Biochemist: The target is a rhodanese from Flavobacteriaceae.

Target sequence: MIDSTLQKTVPFITSIDLKESYTDYIILDTRELEEYETSHLENATHIGYNTFKYRNLRKVISTKKPIVVYCTIGFRSEKIGEKLLKKGYTVYNLYGGILQWKNDNNTVLDNTNTITNKVHCFDNTWSKWLVNGDKLYAKRVK

Starting minibinder: QSAREMAMERLQEIYRYLADNPNLSPEVTAAIMDYMSAFTRATRSGNYDRREFERLFRAFKRAIQ

This is the structural model for those sequences.
């Protein structure tokens, strides 16, 4: 039963809609640093998931400019996005994360700001979702 | 409420479940991927089939019981 929560879920934005108005958004990568360094959306600010600290972020975001959060598929970014919604920001979760972004033939950049075809897929389960790109996997923990 | 709005709201519910449940069974994972596949096709065509999304959401709900 999920209707007992008082928190709003983060609304989605599709890769198609994001691409159409890309510069209108602050784009936040909610993955770990290794994942970001493998590849990320252009102009995305790395904020992390386990290392996320709102204090550091509040200096670079605004309630007047909408925010797009993303991760591999969308579950970590849902968590971070809900925290930002509670702070009064306008927030969207990128539908399907970086995997769907790549599936829709959009570009990603490596840590040298160069277009790459590599995408960190989190694990073997969600790697099946990626149909356009070179798959890299996180090392398993436990 | 339009079919698109309904499909989007159900997807948000699925993502909340995914965010709260880090270890999914293969059955639940497959149900989520089936829903997402239909949603992806709908975003590309602009056509959202209410009955299809209702069916896929029910399958998800059964999988998580």

All structures and binding outcomes here are a model's predictions, and none comes from an assay.

What does L11F do in the first round?

Structural biologist: It makes the design less likely to bind, by the model. Binder L11, on helix 1, rests against target F12 and Y95. Phenylalanine reaches the same pair, but binder R16, L18 and M33 each lose some contact while Y15 gains target N93. The larger ring may shift how the helices sit. The starting design remains the current lead.

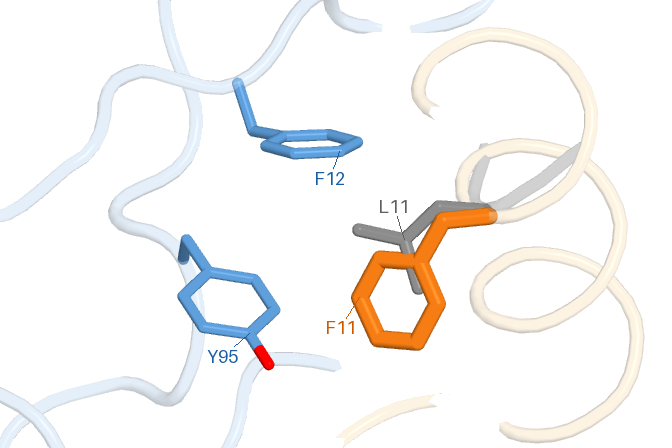
L11F beside target F12 and Y95, with the old side chain gray, the new one orange and target residues blue. These views use one predicted model apiece and draw its polar contacts as dashes; the text follows the consensus of the predictions, so the two can differ.

Biochemist: What about reversing a charge with E9R?

Structural biologist: The predicted chance of binding is about the same. Neither side chain holds a lasting contact with the target from this helix 1 position, and the mutation is not kept.

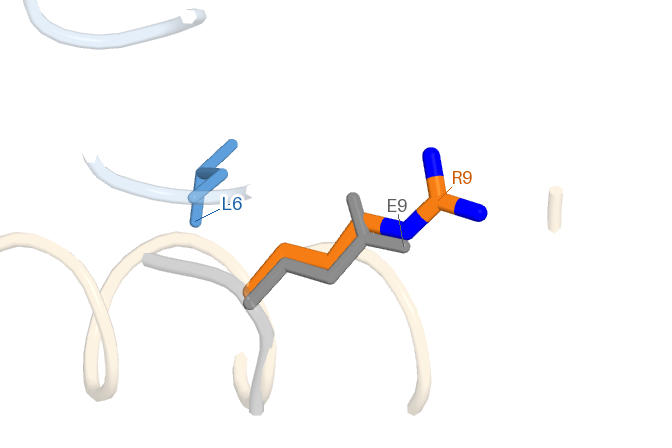
E9R, shown with target L6.

Biochemist: And Q12R?

Structural biologist: The model finds this one more likely to bind. Glutamine hydrogen-bonds to target T9 and the backbone of V10, and touches F12. Arginine keeps the T9 bond and the F12 contact, moves its backbone bond to T9, and adds P11. Its long stem and hydrogen-bond donors seem to suit a loop offering both rings and oxygens. This becomes the current lead.

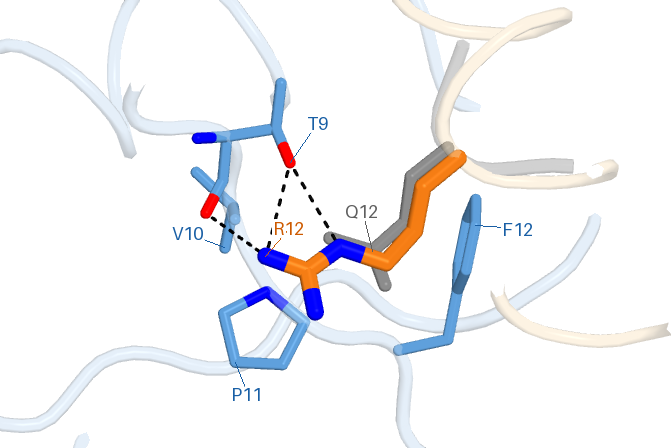
Q12R at target T9, V10, P11 and F12.

Biochemist: With R12 in place, how does E9R fare?

Structural biologist: Binding is about as likely as before, by the model. Binder position 9 still has no stable partner, although binder T29 now meets target T125. The current lead keeps E9.

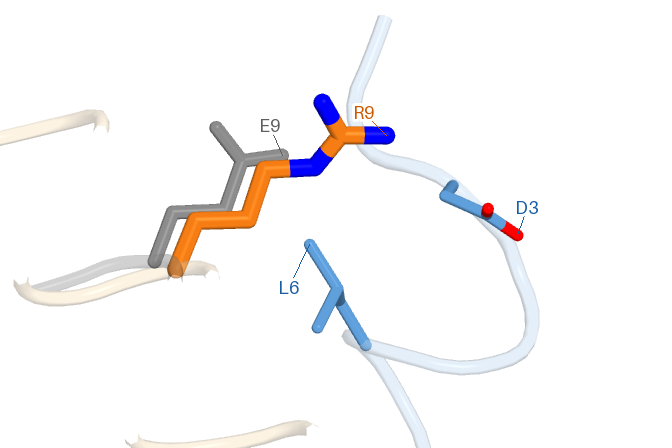
E9R, shown with target D3 and L6.

Biochemist: What happens with L11K?

Structural biologist: Predicted binding becomes far less likely. The model cannot place this variant with confidence, so there are no new contacts to describe. A plausible cause is the cost of burying a charge where leucine lies against the aromatic rings of target F12 and Y95. L11 stays.

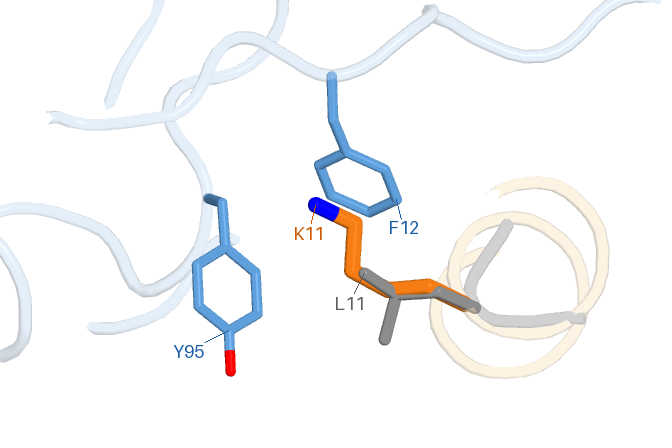
L11K overlaid on the earlier design's pose, with target F12 and Y95.

Biochemist: How about T29E+S37A+T43E, on helix 2?

Structural biologist: That combination is less likely to bind, by the model. Binder E29 and A37 sit more firmly against target T125 and W129, respectively. However, E43 only grazes target T14, where threonine makes closer contact, and binder M33 loses target W129. The round cannot assign blame to any one mutation, and all are dropped.

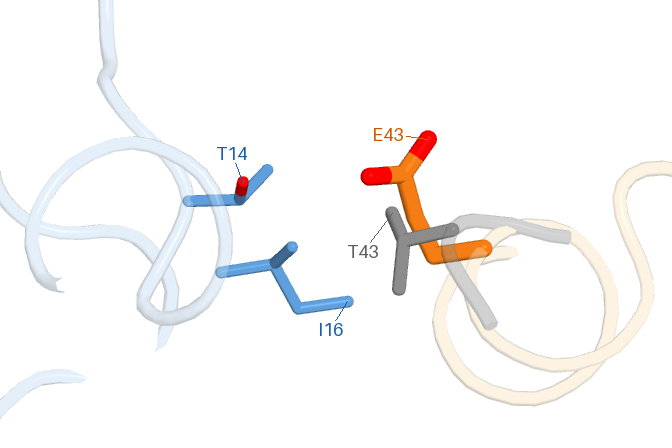
T43E near target T14 and I16.

Biochemist: What does R44G do?

Structural biologist: It lowers the modelled likelihood of binding. Binder R44, on helix 2, forms a salt bridge with target D104, and glycine offers nothing in its place. Losing that charge pair is the simplest explanation, though glycine may also loosen the helix. R44 is retained.

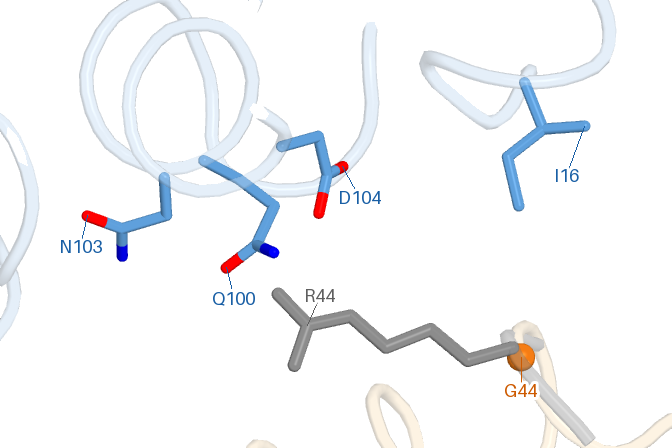
R44G with target I16, Q100, N103 and D104.

Biochemist: And M36L?

Structural biologist: By the model, the design is far less likely to bind. Binder M36 reaches from helix 2 into a hydrophobic cluster of target I73, Y95, W126 and W129. Leucine keeps the tryptophans and the backbone hydrogen bond to Y95, but loses the packing against I73 and Y95. Binder M33 also parts from target W129. This pocket probably needs methionine's longer, unbranched chain, which the current lead keeps.

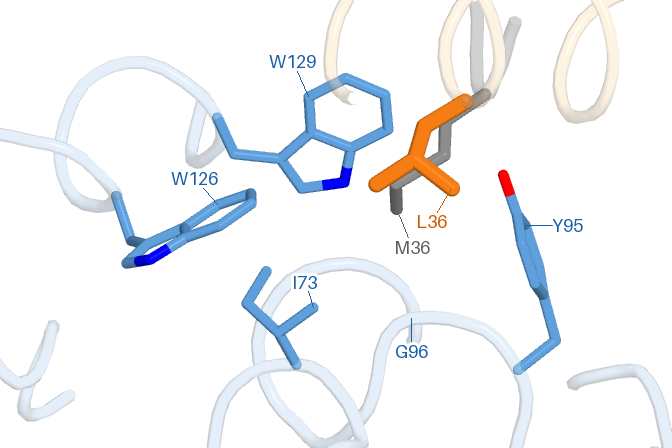
M36L among target I73, Y95, G96, W126 and W129.

Biochemist: What comes of R12S+A19G+M33F?

Structural biologist: Together they make binding less likely in the prediction. Serine lacks arginine's hydrogen bonds to target T9 and its contacts with P11 and F12. Glycine gives up alanine's fit against target E78 and K79. Binder F33 adds target K128 alongside W126 and W129, while binder M8 and R16 lose target F12 and T9, respectively. The losses along helix 1 may dominate, but the effects are not separated here. The current lead stands.

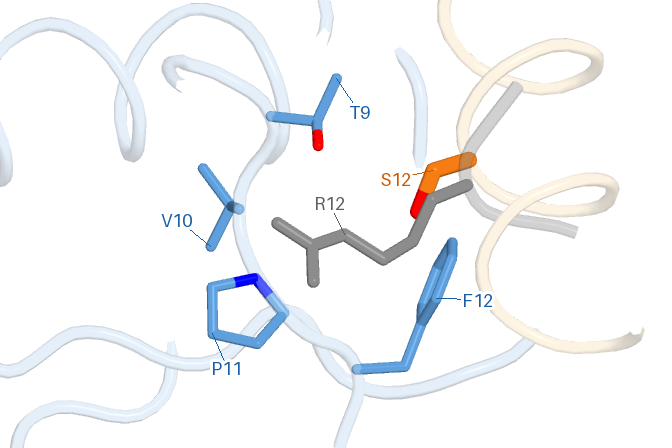
R12S at target T9, V10, P11 and F12.

Biochemist: What about R12F?

Structural biologist: The model rates it far less likely to bind. The new ring touches target T9 and F12 but cannot make arginine's hydrogen bonds, and the P11 contact disappears. Binder R16 also loses target T9, and binder A19 loses target E78. Hydrophobic bulk alone appears a poor match for this loop, so R12 stays.

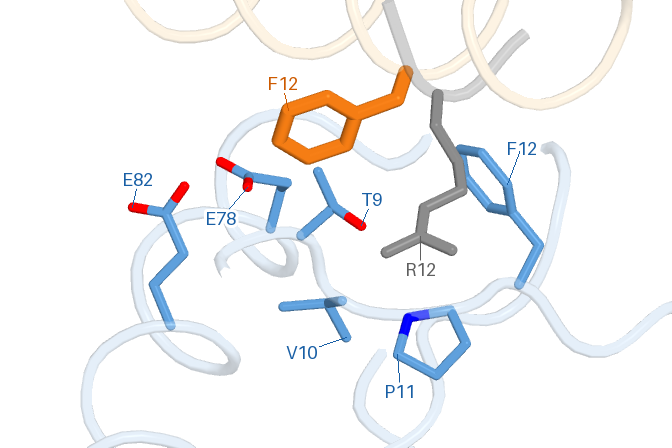
R12F with target T9, V10, P11, F12, E78 and E82.

Biochemist: How does L11I+R12S+M33F turn out?

Structural biologist: It is far less likely to bind, according to the model. Binder I11 keeps target Y95 but loses F12, and binder S12 only brushes target T9. Binder F33 again adds target K128. Neighbouring positions letting go of target F12 together could explain the drop, though no single mutation is isolated. None is carried forward.

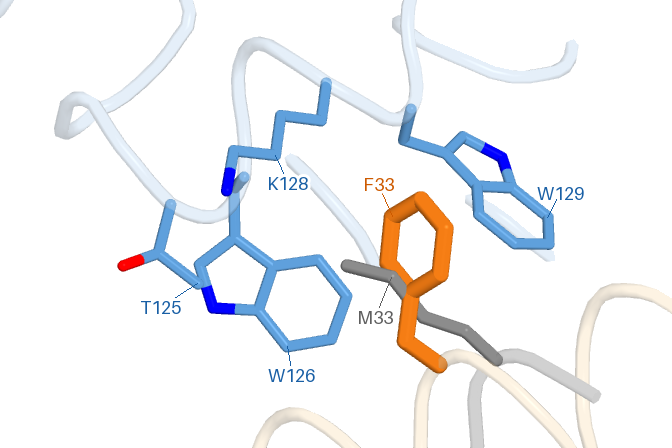
M33F beside target T125, W126, K128 and W129.

Biochemist: And T40F?

Structural biologist: The computed chance of binding falls sharply. Binder T40, on helix 2, hydrogen-bonds to target Y95. Phenylalanine trades that bond for contact with target Y95, G96, Q100 and W129. Meanwhile binder M36 stops nestling against Y95, and binder R12 and R16 lose target P11 and T9, respectively. The ring touches more of the target but seems to disturb the fit around it. T40 remains.

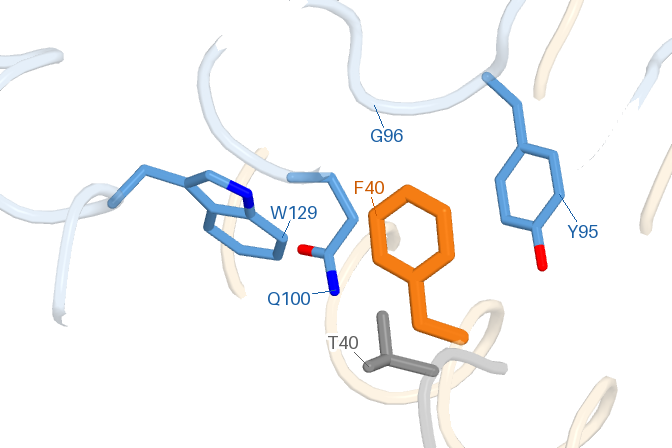
T40F among target Y95, G96, Q100 and W129.

Biochemist: What does A19Y give?

Structural biologist: A design much less likely to bind, by the model. Binder A19 tucks against target E78 and K79, whereas tyrosine meets F75 and K79. Further along helix 1, M8 loses target F12, and R12 loses target P11 and its bond to the T9 backbone. Binder R4 does gain a salt bridge to target D17, but the bulky ring may be levering the helix out of place. A19 is kept.

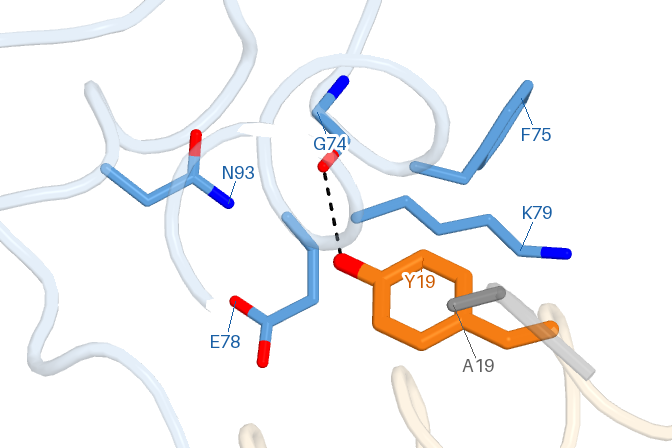
A19Y with target G74, F75, E78, K79 and N93.

Biochemist: What about R12S alone?

Structural biologist: The model judges it less likely to bind. Serine still touches target T9 and F12, but the hydrogen bonds and the P11 contact vanish, and binder M8 loses target F12. Given the glutamine and phenylalanine results, this position seems to reward reach and hydrogen bonding together. The current lead is unchanged.

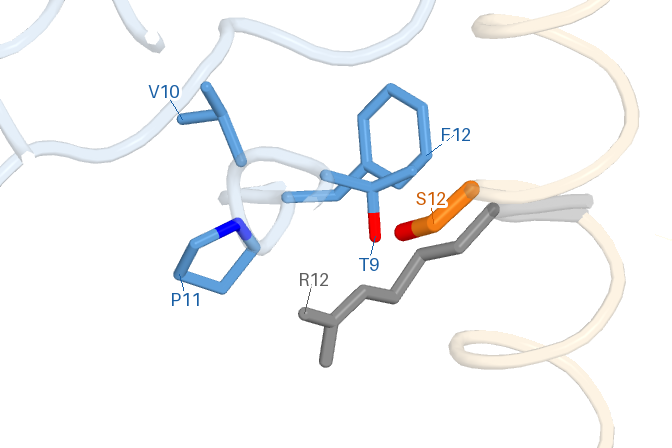
R12S beside target T9, V10, P11 and F12.

Biochemist: And L18A?

Structural biologist: Binding becomes more likely, by the model. Binder L18, on helix 1, contacts target F75 and W126, while alanine keeps only F75. In exchange, binder Y15 reaches target F75 and binder T29 reaches target W126. Trimming the side chain may let both helices settle against those rings. The current lead now carries Q12R+L18A.

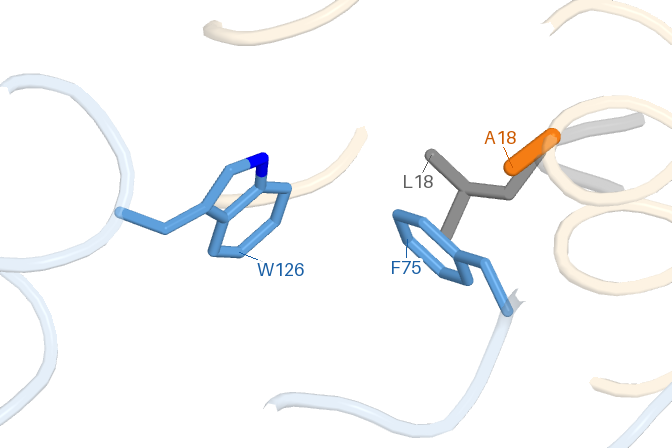
L18A beside target F75 and W126.

Biochemist: How does E9L+D20E+T29A compare?

Structural biologist: It comes out less likely to bind in the model. Binder D20 makes a salt bridge with target K79 in the current lead, and E20 loses it despite having the same charge. Binder A29 loosens the contact with target W126, and L9 only skims target M1, I2 and L6. Binder I32 gains target W126, but R12 loses target P11. Any of these losses could matter, and the set is dropped.

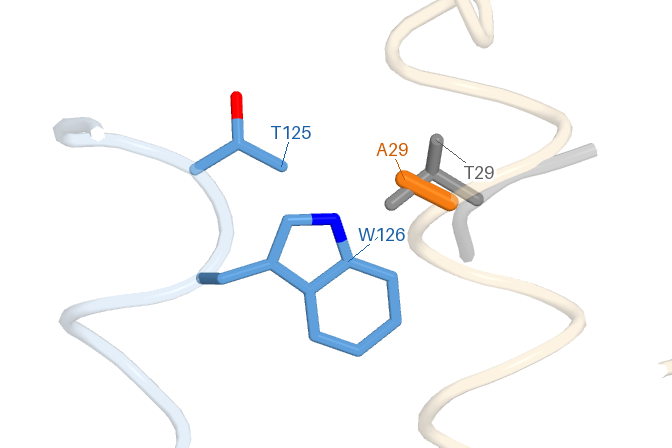
T29A near target T125 and W126.

Biochemist: What about E9R+D20H+M33F?

Structural biologist: This design is more likely to bind, the model predicts. Binder R9 now lies against target L6. H20 exchanges the salt bridge to target K79 for a hydrogen bond and close contact with E82. F33 keeps target W126 and W129 while swapping T125 for K128. Binder I32 also gains target W126, and Y15 loses a hydrogen bond to the backbone of target G96.

No mutation earns the credit alone: on earlier backgrounds E9R is neutral, and M33F appears only in combinations. They all join the current lead.

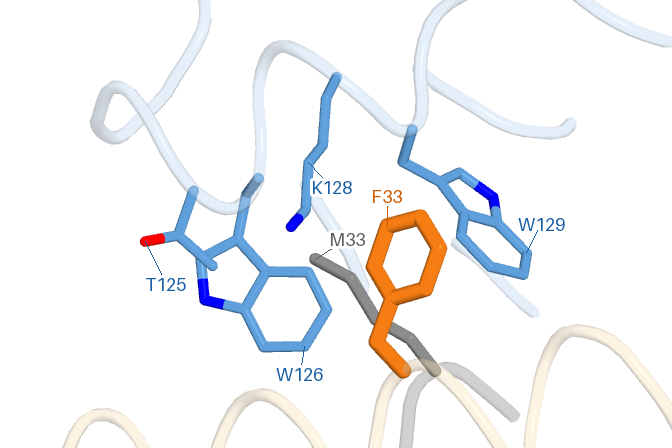
M33F with target T125, W126, K128 and W129.

Biochemist: And A19M?

Structural biologist: The model makes binding far less likely. Methionine adds target F75 and K79 to alanine's contact with E78, and binder Y15 and T43 regain contacts. But binder R9 loses target L6, and R12 loses target P11 and its bond to the T9 backbone. Tyrosine at position 19 disrupts R12 in the same way, suggesting that bulk here displaces helix 1. A19 stays.

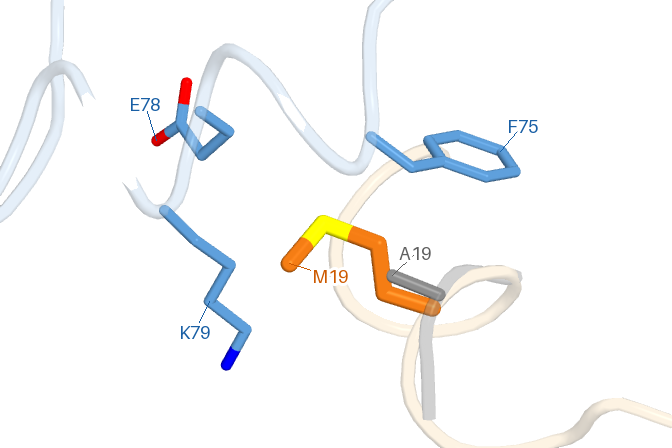
A19M with target F75, E78 and K79, the old binder overlaid on the new pose.

Biochemist: Which design is best overall?

Structural biologist: The one carrying E9R+Q12R+L18A+D20H+M33F. By the model it is far more likely to bind than the starting design, and its interface is predicted with confidence.

Final sequence: QSAREMAMRRLREIYRYAAHNPNLSPEVTAAIFDYMSAFTRATRSGNYDRREFERLFRAFKRAIQ

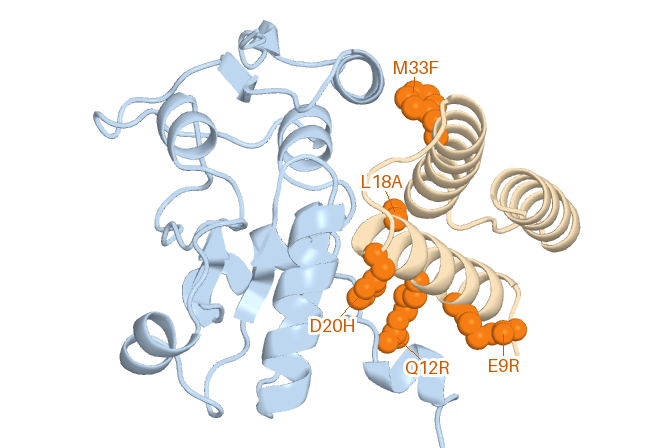
The whole final complex, with the target pale blue, the binder pale orange and the side chains that differ from the start as orange spheres.

Biochemist: So what does this target want from a binder?

Structural biologist: The predictions favor two helices that cover its aromatic residues, secured by well-placed polar contacts. On helix 1, that means leucine at 11 against target F12 and Y95, and arginine at 12 hydrogen-bonding to the loop at target T9. Binder Y15 lies across target F12, G74 and F75, and R16 pairs with target E82, though neither is varied here. Alanine is preferred at 18 and 19, where room seems limited.

On helix 2, they favor methionine at 36 for the pocket of target I73, Y95, W126 and W129, threonine at 40 to hydrogen-bond with target Y95, and arginine at 44 opposite target D104. Binder R9, H20 and F33 are supported only as a set.

They disfavor a charge or an aromatic ring at binder position 11, a short or purely hydrophobic side chain at 12, bulk at 19 or 40, leucine at 36 and glycine at 44. Larger side chains that gain contacts locally can cost others further along the interface, so a mutation is best judged by the predicted fit of both helices.